Interviewer: The target is a DUF3606 domain-containing protein from a Phycisphaeraceae bacterium.

Target sequence: MSSQPSIPTPATPEYFDYTRAAREAGISDADLRSLIRIFEGDYPDDLMLRELHVLRACNAVARGMVTIREVLNPPNSQAA

Starting nanobody, numbered sequentially along its chain: EVQLVESGGGLVQAGGSLRLSCVASGITLEDDVLAWYRQPPGNERDWVATIYEDNTAYADSVKGRFTVSRDNAKNTLYLQMNSLEPEDTATYYCWDFDYDIWGQGTLVTVSS

All structures and binding changes here are computed predictions, with no measurement to confirm them.

What happens with Asn55Ser and Ala57Gly together in the binder's CDR2?

Designer: Asn55 rests against the target's Phe16, and Ala57 against both Tyr15 and Phe16. Predicted binding is reduced. Ser55 still meets Phe16, but Gly57 only grazes the two rings. Losing alanine's methyl group may loosen the packing, though the changes are not tested separately.

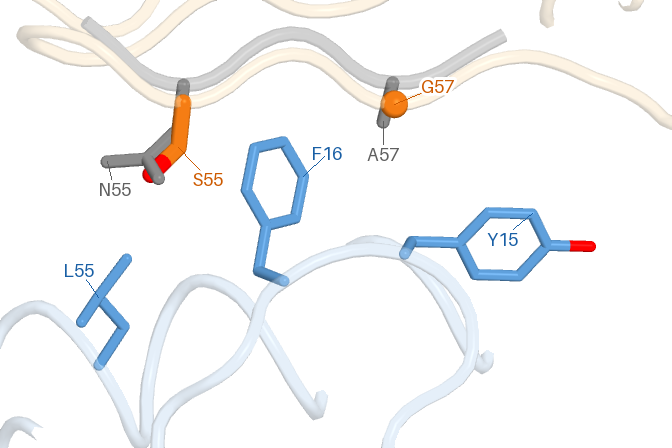
Asn55Ser and Ala57Gly beside the target's Tyr15, Phe16 and Leu55, with old side chains gray, new ones orange and target residues blue. Each close-up shows one of several predicted models, with close polar atoms joined by dashes; only those that persist from model to model count as bonds in the text.

Interviewer: What about Val33Leu in CDR1?

Designer: Val33 sits against Leu52 and Arg56 on a target helix. Computed binding goes down sharply, and the variant has no reliable placement on the target. Leucine is just as nonpolar but reaches farther, so space may be tight.

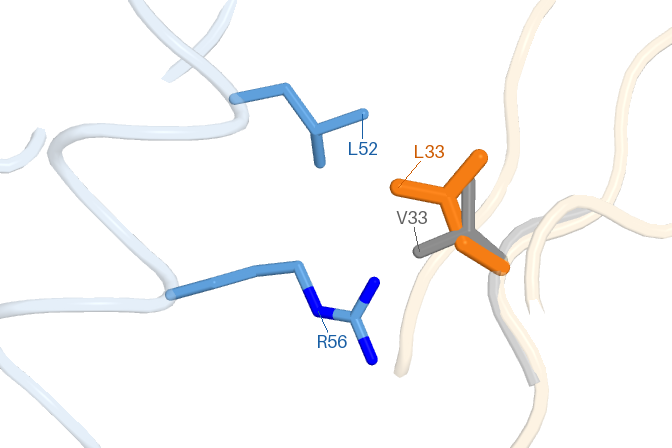
Val33Leu, overlaid on the earlier pose, with the target's Leu52 and Arg56.

Interviewer: And Tyr58Phe in CDR2?

Designer: Tyr58 only brushes the target's Tyr15. The design scores below the start. Phe58 makes the same faint contact, so the interface does not explain the cost of removing the hydroxyl.

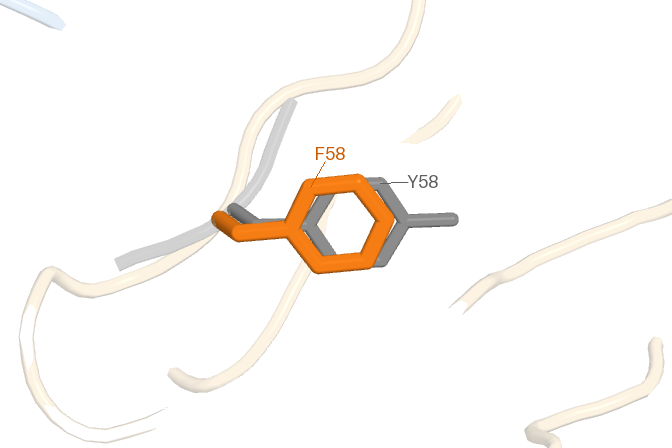
Tyr58Phe, with no target residue near enough to draw.

Interviewer: How does Tyr52Gln, also in CDR2, fare?

Designer: The binder's Tyr52 lies across the target's Leu52, Leu55 and Arg56 and hydrogen-bonds to its Asn59. The change is predicted to destabilize the complex severely, leaving no dependable pose. Glutamine can form hydrogen bonds, but probably cannot replace the ring's broad packing surface.

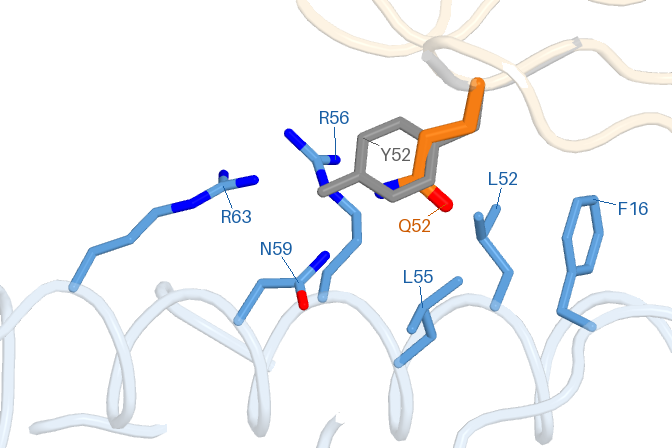
Tyr52Gln, overlaid on the earlier pose, with the target's Phe16, Leu52, Leu55, Arg56, Asn59 and Arg63.

Interviewer: What does Val33Gln do?

Designer: It replaces the valine beside the target's Leu52 and Arg56. The design ranks far worse, and its position on the target is uncertain. Both a polar and a nonpolar longer side chain fare badly here, which suggests that size or shape matters.

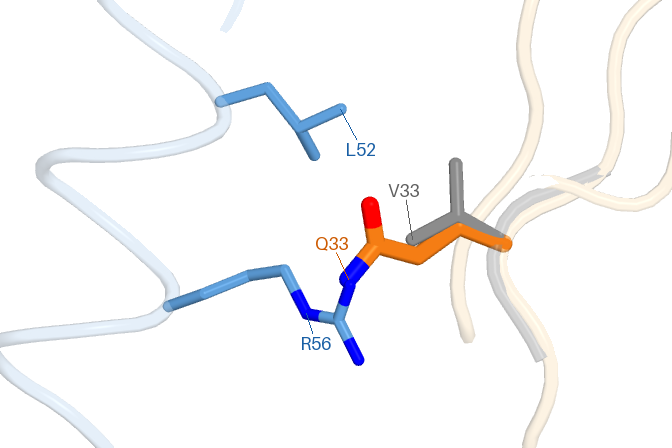
Val33Gln, overlaid on the earlier pose, with the target's Leu52 and Arg56.

Interviewer: And Ala57Asp?

Designer: Ala57 nestles against Tyr15 and Phe16 in a target loop. Predicted binding is greatly reduced, with no trustworthy arrangement of the two proteins. Pressing a carboxylate against aromatic rings would likely strip away its water without offering a charged partner.

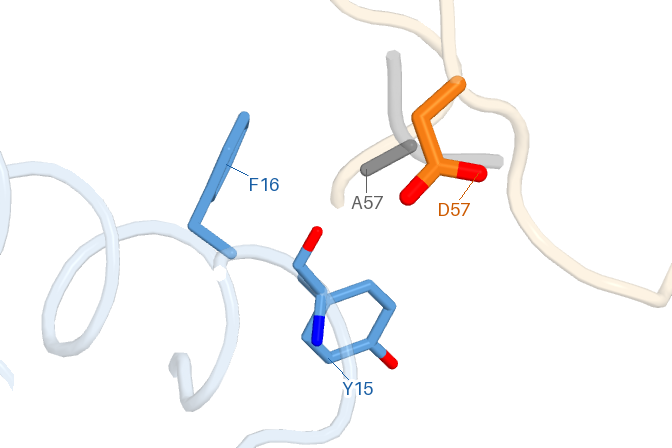
Ala57Asp next to the target's Tyr15 and Phe16.

Interviewer: What comes of Thr50Phe in CDR2?

Designer: Thr50 contacts the target's Phe16 and Met48. The variant scores far below the start and cannot be placed with confidence. Those neighbors are hydrophobic, but a phenyl ring may simply need more room than they leave.

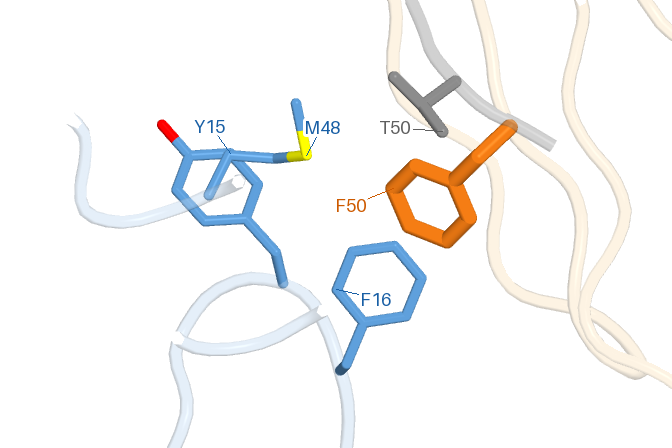
Thr50Phe with the target's Tyr15, Phe16 and Met48.

Interviewer: How about combining Glu53Trp and Tyr58Val in CDR2?

Designer: Glu53 forms a salt bridge with the target's Arg63, while Tyr58 skims its Tyr15. Computed binding goes down. Trp53 leans on Arg63, and Val58 has no lasting contact. Elsewhere, the binder's Asp31 pairs with Arg63, its Tyr52 gains packing on Asn59, and its Asn55 meets the target's Leu55. These gains apparently do not offset the losses, and either change could be responsible.

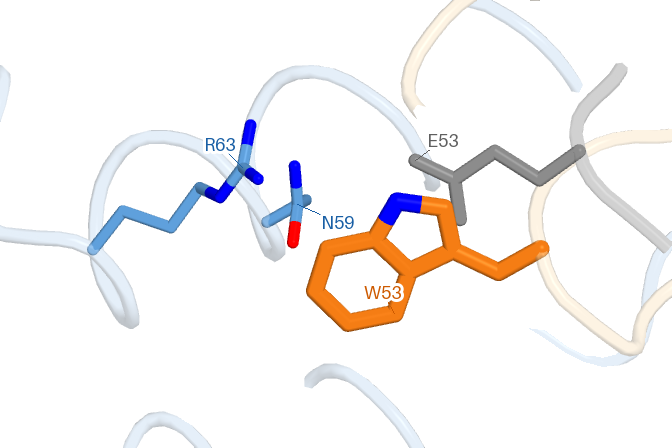
Glu53Trp beside the target's Asn59 and Arg63.

Interviewer: What about Asp98Val in CDR3?

Designer: Asp98 makes a salt bridge with the target's Arg56. Predicted binding is essentially unchanged, so the start remains the best design so far. Val98 hardly reaches Arg56, suggesting that this bridge adds little here, perhaps because water competes for both charges.

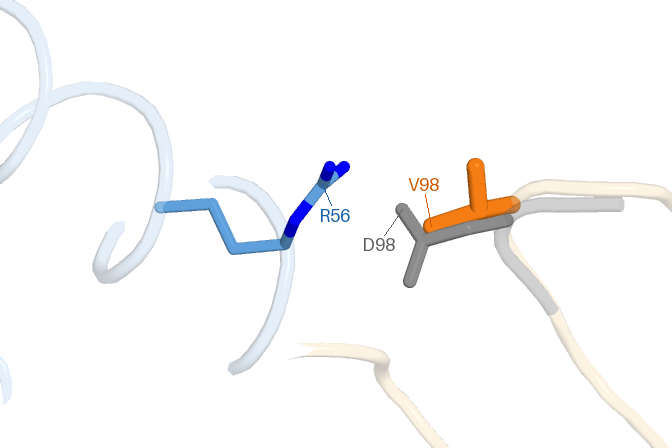
Asp98Val near the target's Arg56.

Interviewer: And Tyr52Val with Phe97Thr?

Designer: Tyr52 covers the target's Leu52, Leu55 and Arg56 and bonds to Asn59, while Phe97 in CDR3 rests on the target's His53. The pair ranks worse. Val52 packs against the target's Phe16 and Leu55 without the hydrogen bond, and Thr97 makes no consistent contact. Losing two rings probably shrinks the buried surface, but their shares cannot be separated.

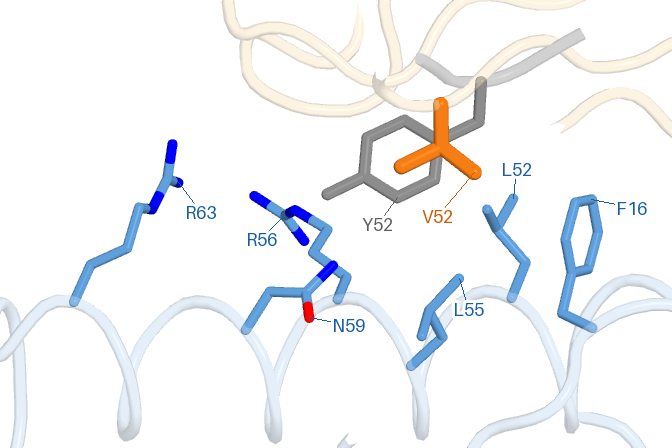
Tyr52Val with the target's Phe16, Leu52, Leu55, Arg56, Asn59 and Arg63.

Interviewer: How does Tyr52Asn compare?

Designer: It removes the same ring from the target's Leu52, Leu55, Arg56 and Asn59. Computed binding drops steeply, and no clear pose emerges. The valine-containing design does retain a pose, so nonpolar packing may be what asparagine and glutamine both lack.

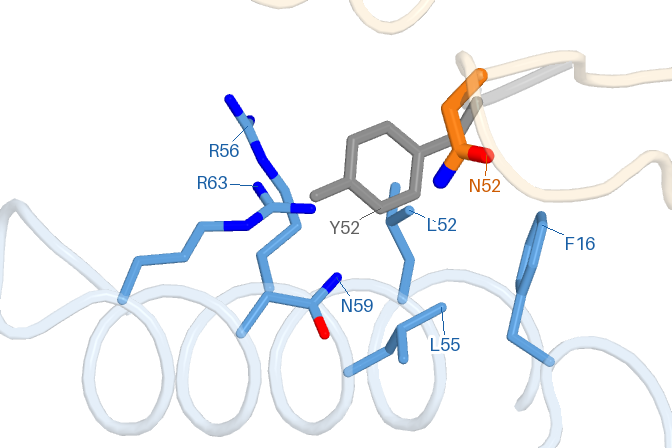
Tyr52Asn, overlaid on the earlier pose, with the target's Phe16, Leu52, Leu55, Arg56, Asn59 and Arg63.

Interviewer: What happens with Val33Thr?

Designer: Val33, again, touches the target's Leu52 and Arg56. This change is predicted to stabilize the complex, and it gives the best design so far. Thr33 keeps the Leu52 packing and adds a hydrogen bond to Arg56. Threonine has nearly valine's shape, so it likely fits the same space while offering the arginine a hydroxyl. The change is carried forward.

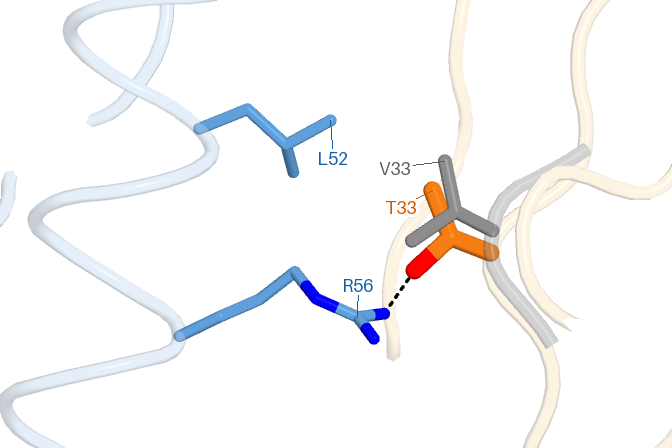
Val33Thr with the target's Leu52 and Arg56.

Interviewer: From there, what do Thr33Val and Asp98Asn do together?

Designer: Both old residues engage the target's Arg56, Thr33 by a hydrogen bond and Asp98 by a salt bridge, and Thr33 also touches Leu52. The design ranks far worse than the best so far, with no reliable pose. Losing both polar links might matter, yet the Asp98Val design lacks both and matches the start. Asparagine itself may be unsuitable, though it is not tested alone.

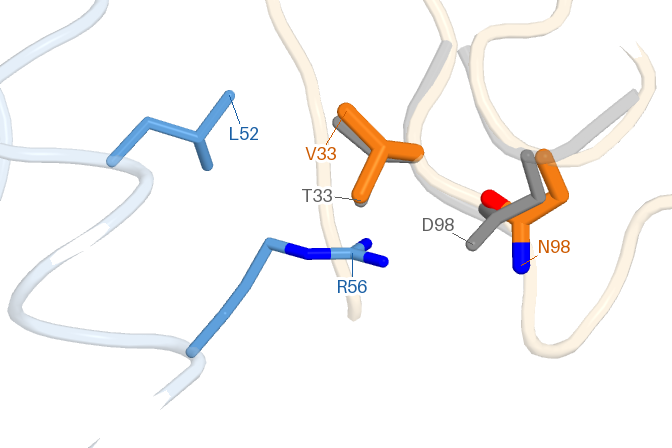
Thr33Val and Asp98Asn, overlaid on the earlier pose, with the target's Leu52 and Arg56.

Interviewer: What about Tyr58Asn with Phe97Trp?

Designer: Tyr58 just grazes the target's Tyr15. In the best design so far, Phe97 has a wider reach, covering the target's Leu49, Leu52, His53 and Arg56. Predicted binding is much reduced. Asn58 still brushes Tyr15, and Trp97 keeps its neighbors except Arg56. The larger ring may fit less well, but Tyr58 is sensitive even to phenylalanine, so the cause stays open.

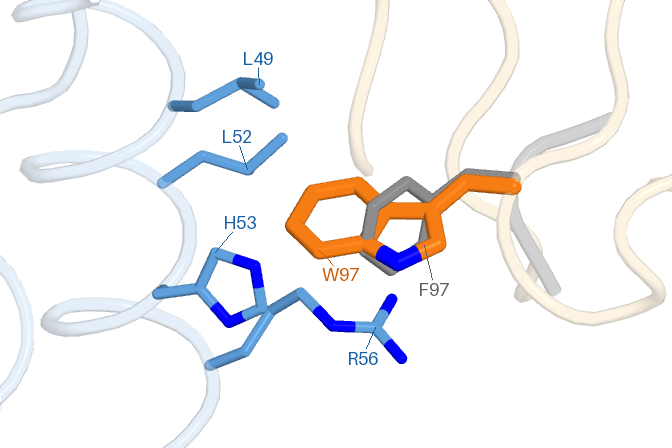
Phe97Trp with the target's Leu49, Leu52, His53 and Arg56.

Interviewer: And Thr50Ile?

Designer: Thr50 now contacts only the target's Phe16. The variant scores far below the best design so far. Ile50 touches both Phe16 and Met48, and the binder's Glu53 gains a hydrogen bond to the target's Asn59, so the contacts do not explain the drop. As with phenylalanine, added bulk or the missing hydroxyl could be the cause.

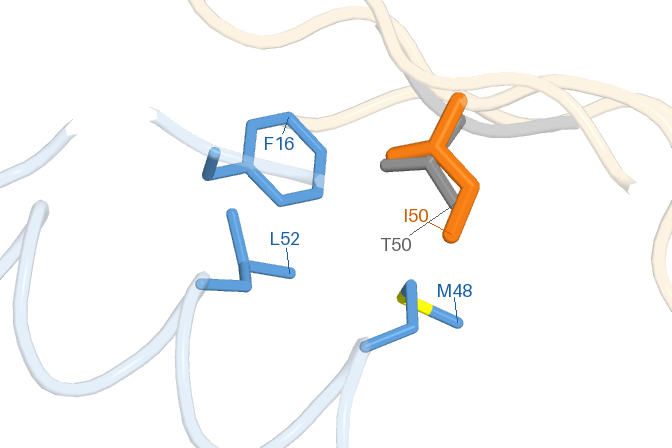
Thr50Ile with the target's Phe16, Met48 and Leu52.

Interviewer: How does Glu53Thr fare?

Designer: Glu53 pairs with the target's Arg63. The change is predicted to destabilize the complex. Thr53, short and uncharged, holds no steady contact. With this change isolated, the salt bridge looks useful, which also fits the earlier result with tryptophan.

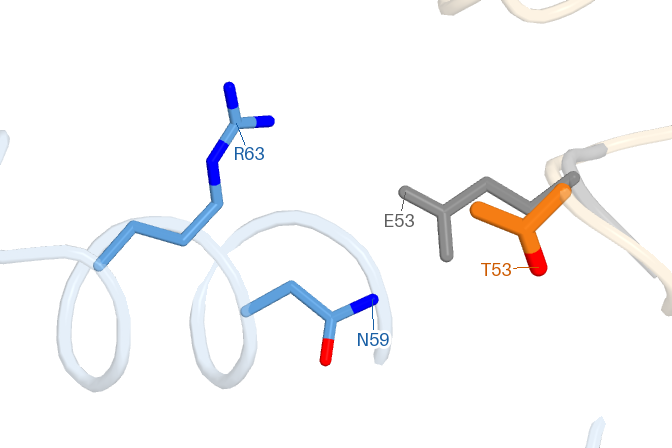
Glu53Thr near the target's Asn59 and Arg63.

Interviewer: What do Thr33Asn and Phe97Trp give?

Designer: Thr33 touches the target's Leu52 and bonds to Arg56, while Phe97 covers those residues plus Leu49 and His53. Computed binding goes far down, and the placement becomes unreliable. Asparagine lacks threonine's compact branching, and tryptophan may crowd the same stretch of helix. Both Trp97 designs fare badly, but each carries another change.

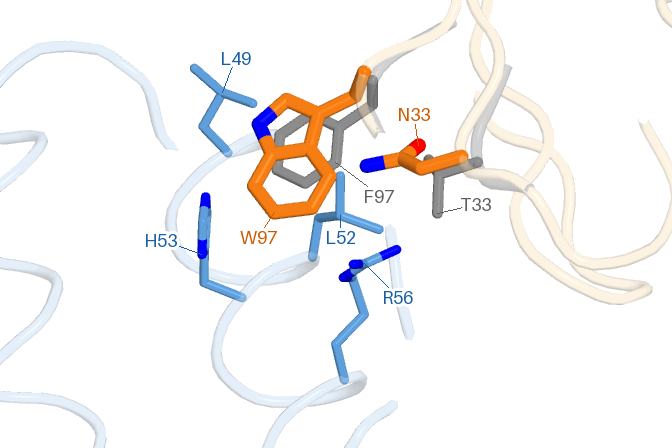
Thr33Asn and Phe97Trp, overlaid on the earlier pose, with the target's Leu49, Leu52, His53 and Arg56.

Interviewer: And Leu29Ile in CDR1?

Designer: Leu29 has no persistent contact with the target. The design ranks about level with the best so far and is not kept. Ile29 also stays clear, so a conservative swap here probably has little to disturb.

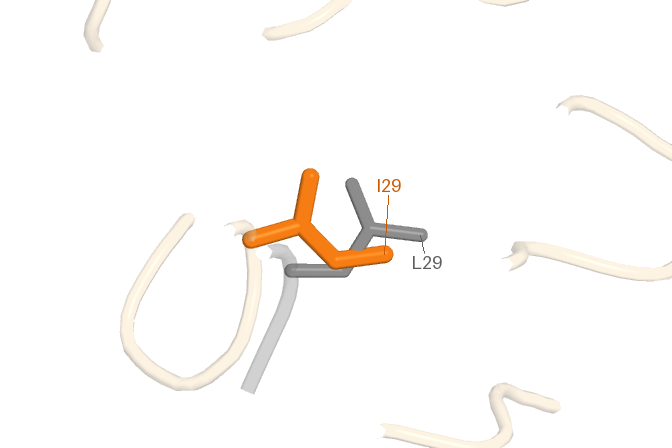
Leu29Ile, with no target residue close enough to show.

Interviewer: What about Asp32Leu in CDR1 with Tyr99Asn in CDR3?

Designer: Neither old residue makes steady contact with the target. Predicted binding is improved, and both changes are kept. Leu32 and Asn99 make no steady contact either, so the interface offers no explanation. They adjoin the binder's Thr33 and Asp98 and might influence loop shape, but neither can be credited alone.

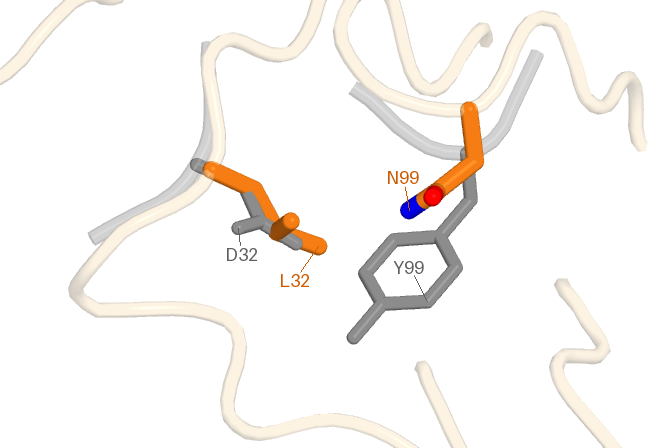
Asp32Leu and Tyr99Asn, with no target residue within drawing range.

Interviewer: Which design is best overall?

Designer: The one carrying Asp32Leu, Val33Thr and Tyr99Asn. It ranks far better than the start, and its predicted interface has moderate confidence.

Its sequence is: EVQLVESGGGLVQAGGSLRLSCVASGITLEDLTLAWYRQPPGNERDWVATIYEDNTAYADSVKGRFTVSRDNAKNTLYLQMNSLEPEDTATYYCWDFDNDIWGQGTLVTVSS

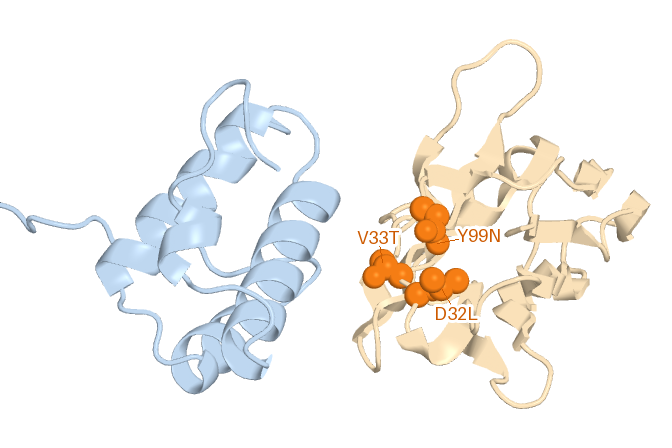
The whole final complex, with the target pale blue, the binder pale orange and side chains that differ from the start as orange spheres.

Interviewer: What does this target want from a binder?

Designer: The predictions favor close shape matching along the helical surface around the target's Leu52 and Arg56. Binder position 33 prefers a small branched residue, especially threonine with its hydrogen bond to Arg56. Tyrosine at binder position 52 supplies broad packing and a bond to Asn59. Phenylalanine at 97 covers the target's Leu49, Leu52, His53 and Arg56, although it is only ever replaced alongside another change.

Against the target's Tyr15 and Phe16, the predictions favor keeping the binder's compact Thr50 and Ala57, with Asn55 alongside. The framework's Trp47 packs on the target's Tyr15 and Met48, and its Asp60 lies near the like-charged Glu14, but neither is varied. Of the salt bridges, the binder's Glu53 to Arg63 appears more valuable than its Asp98 to Arg56. Tyr58 is worth retaining, as is the pair Leu32 and Asn99, despite little or no target contact.

The predictions argue against longer side chains at binder position 33, bulkier hydrophobic ones at 50, amides at 52, a negative charge at 57 and giving up the acid at 53.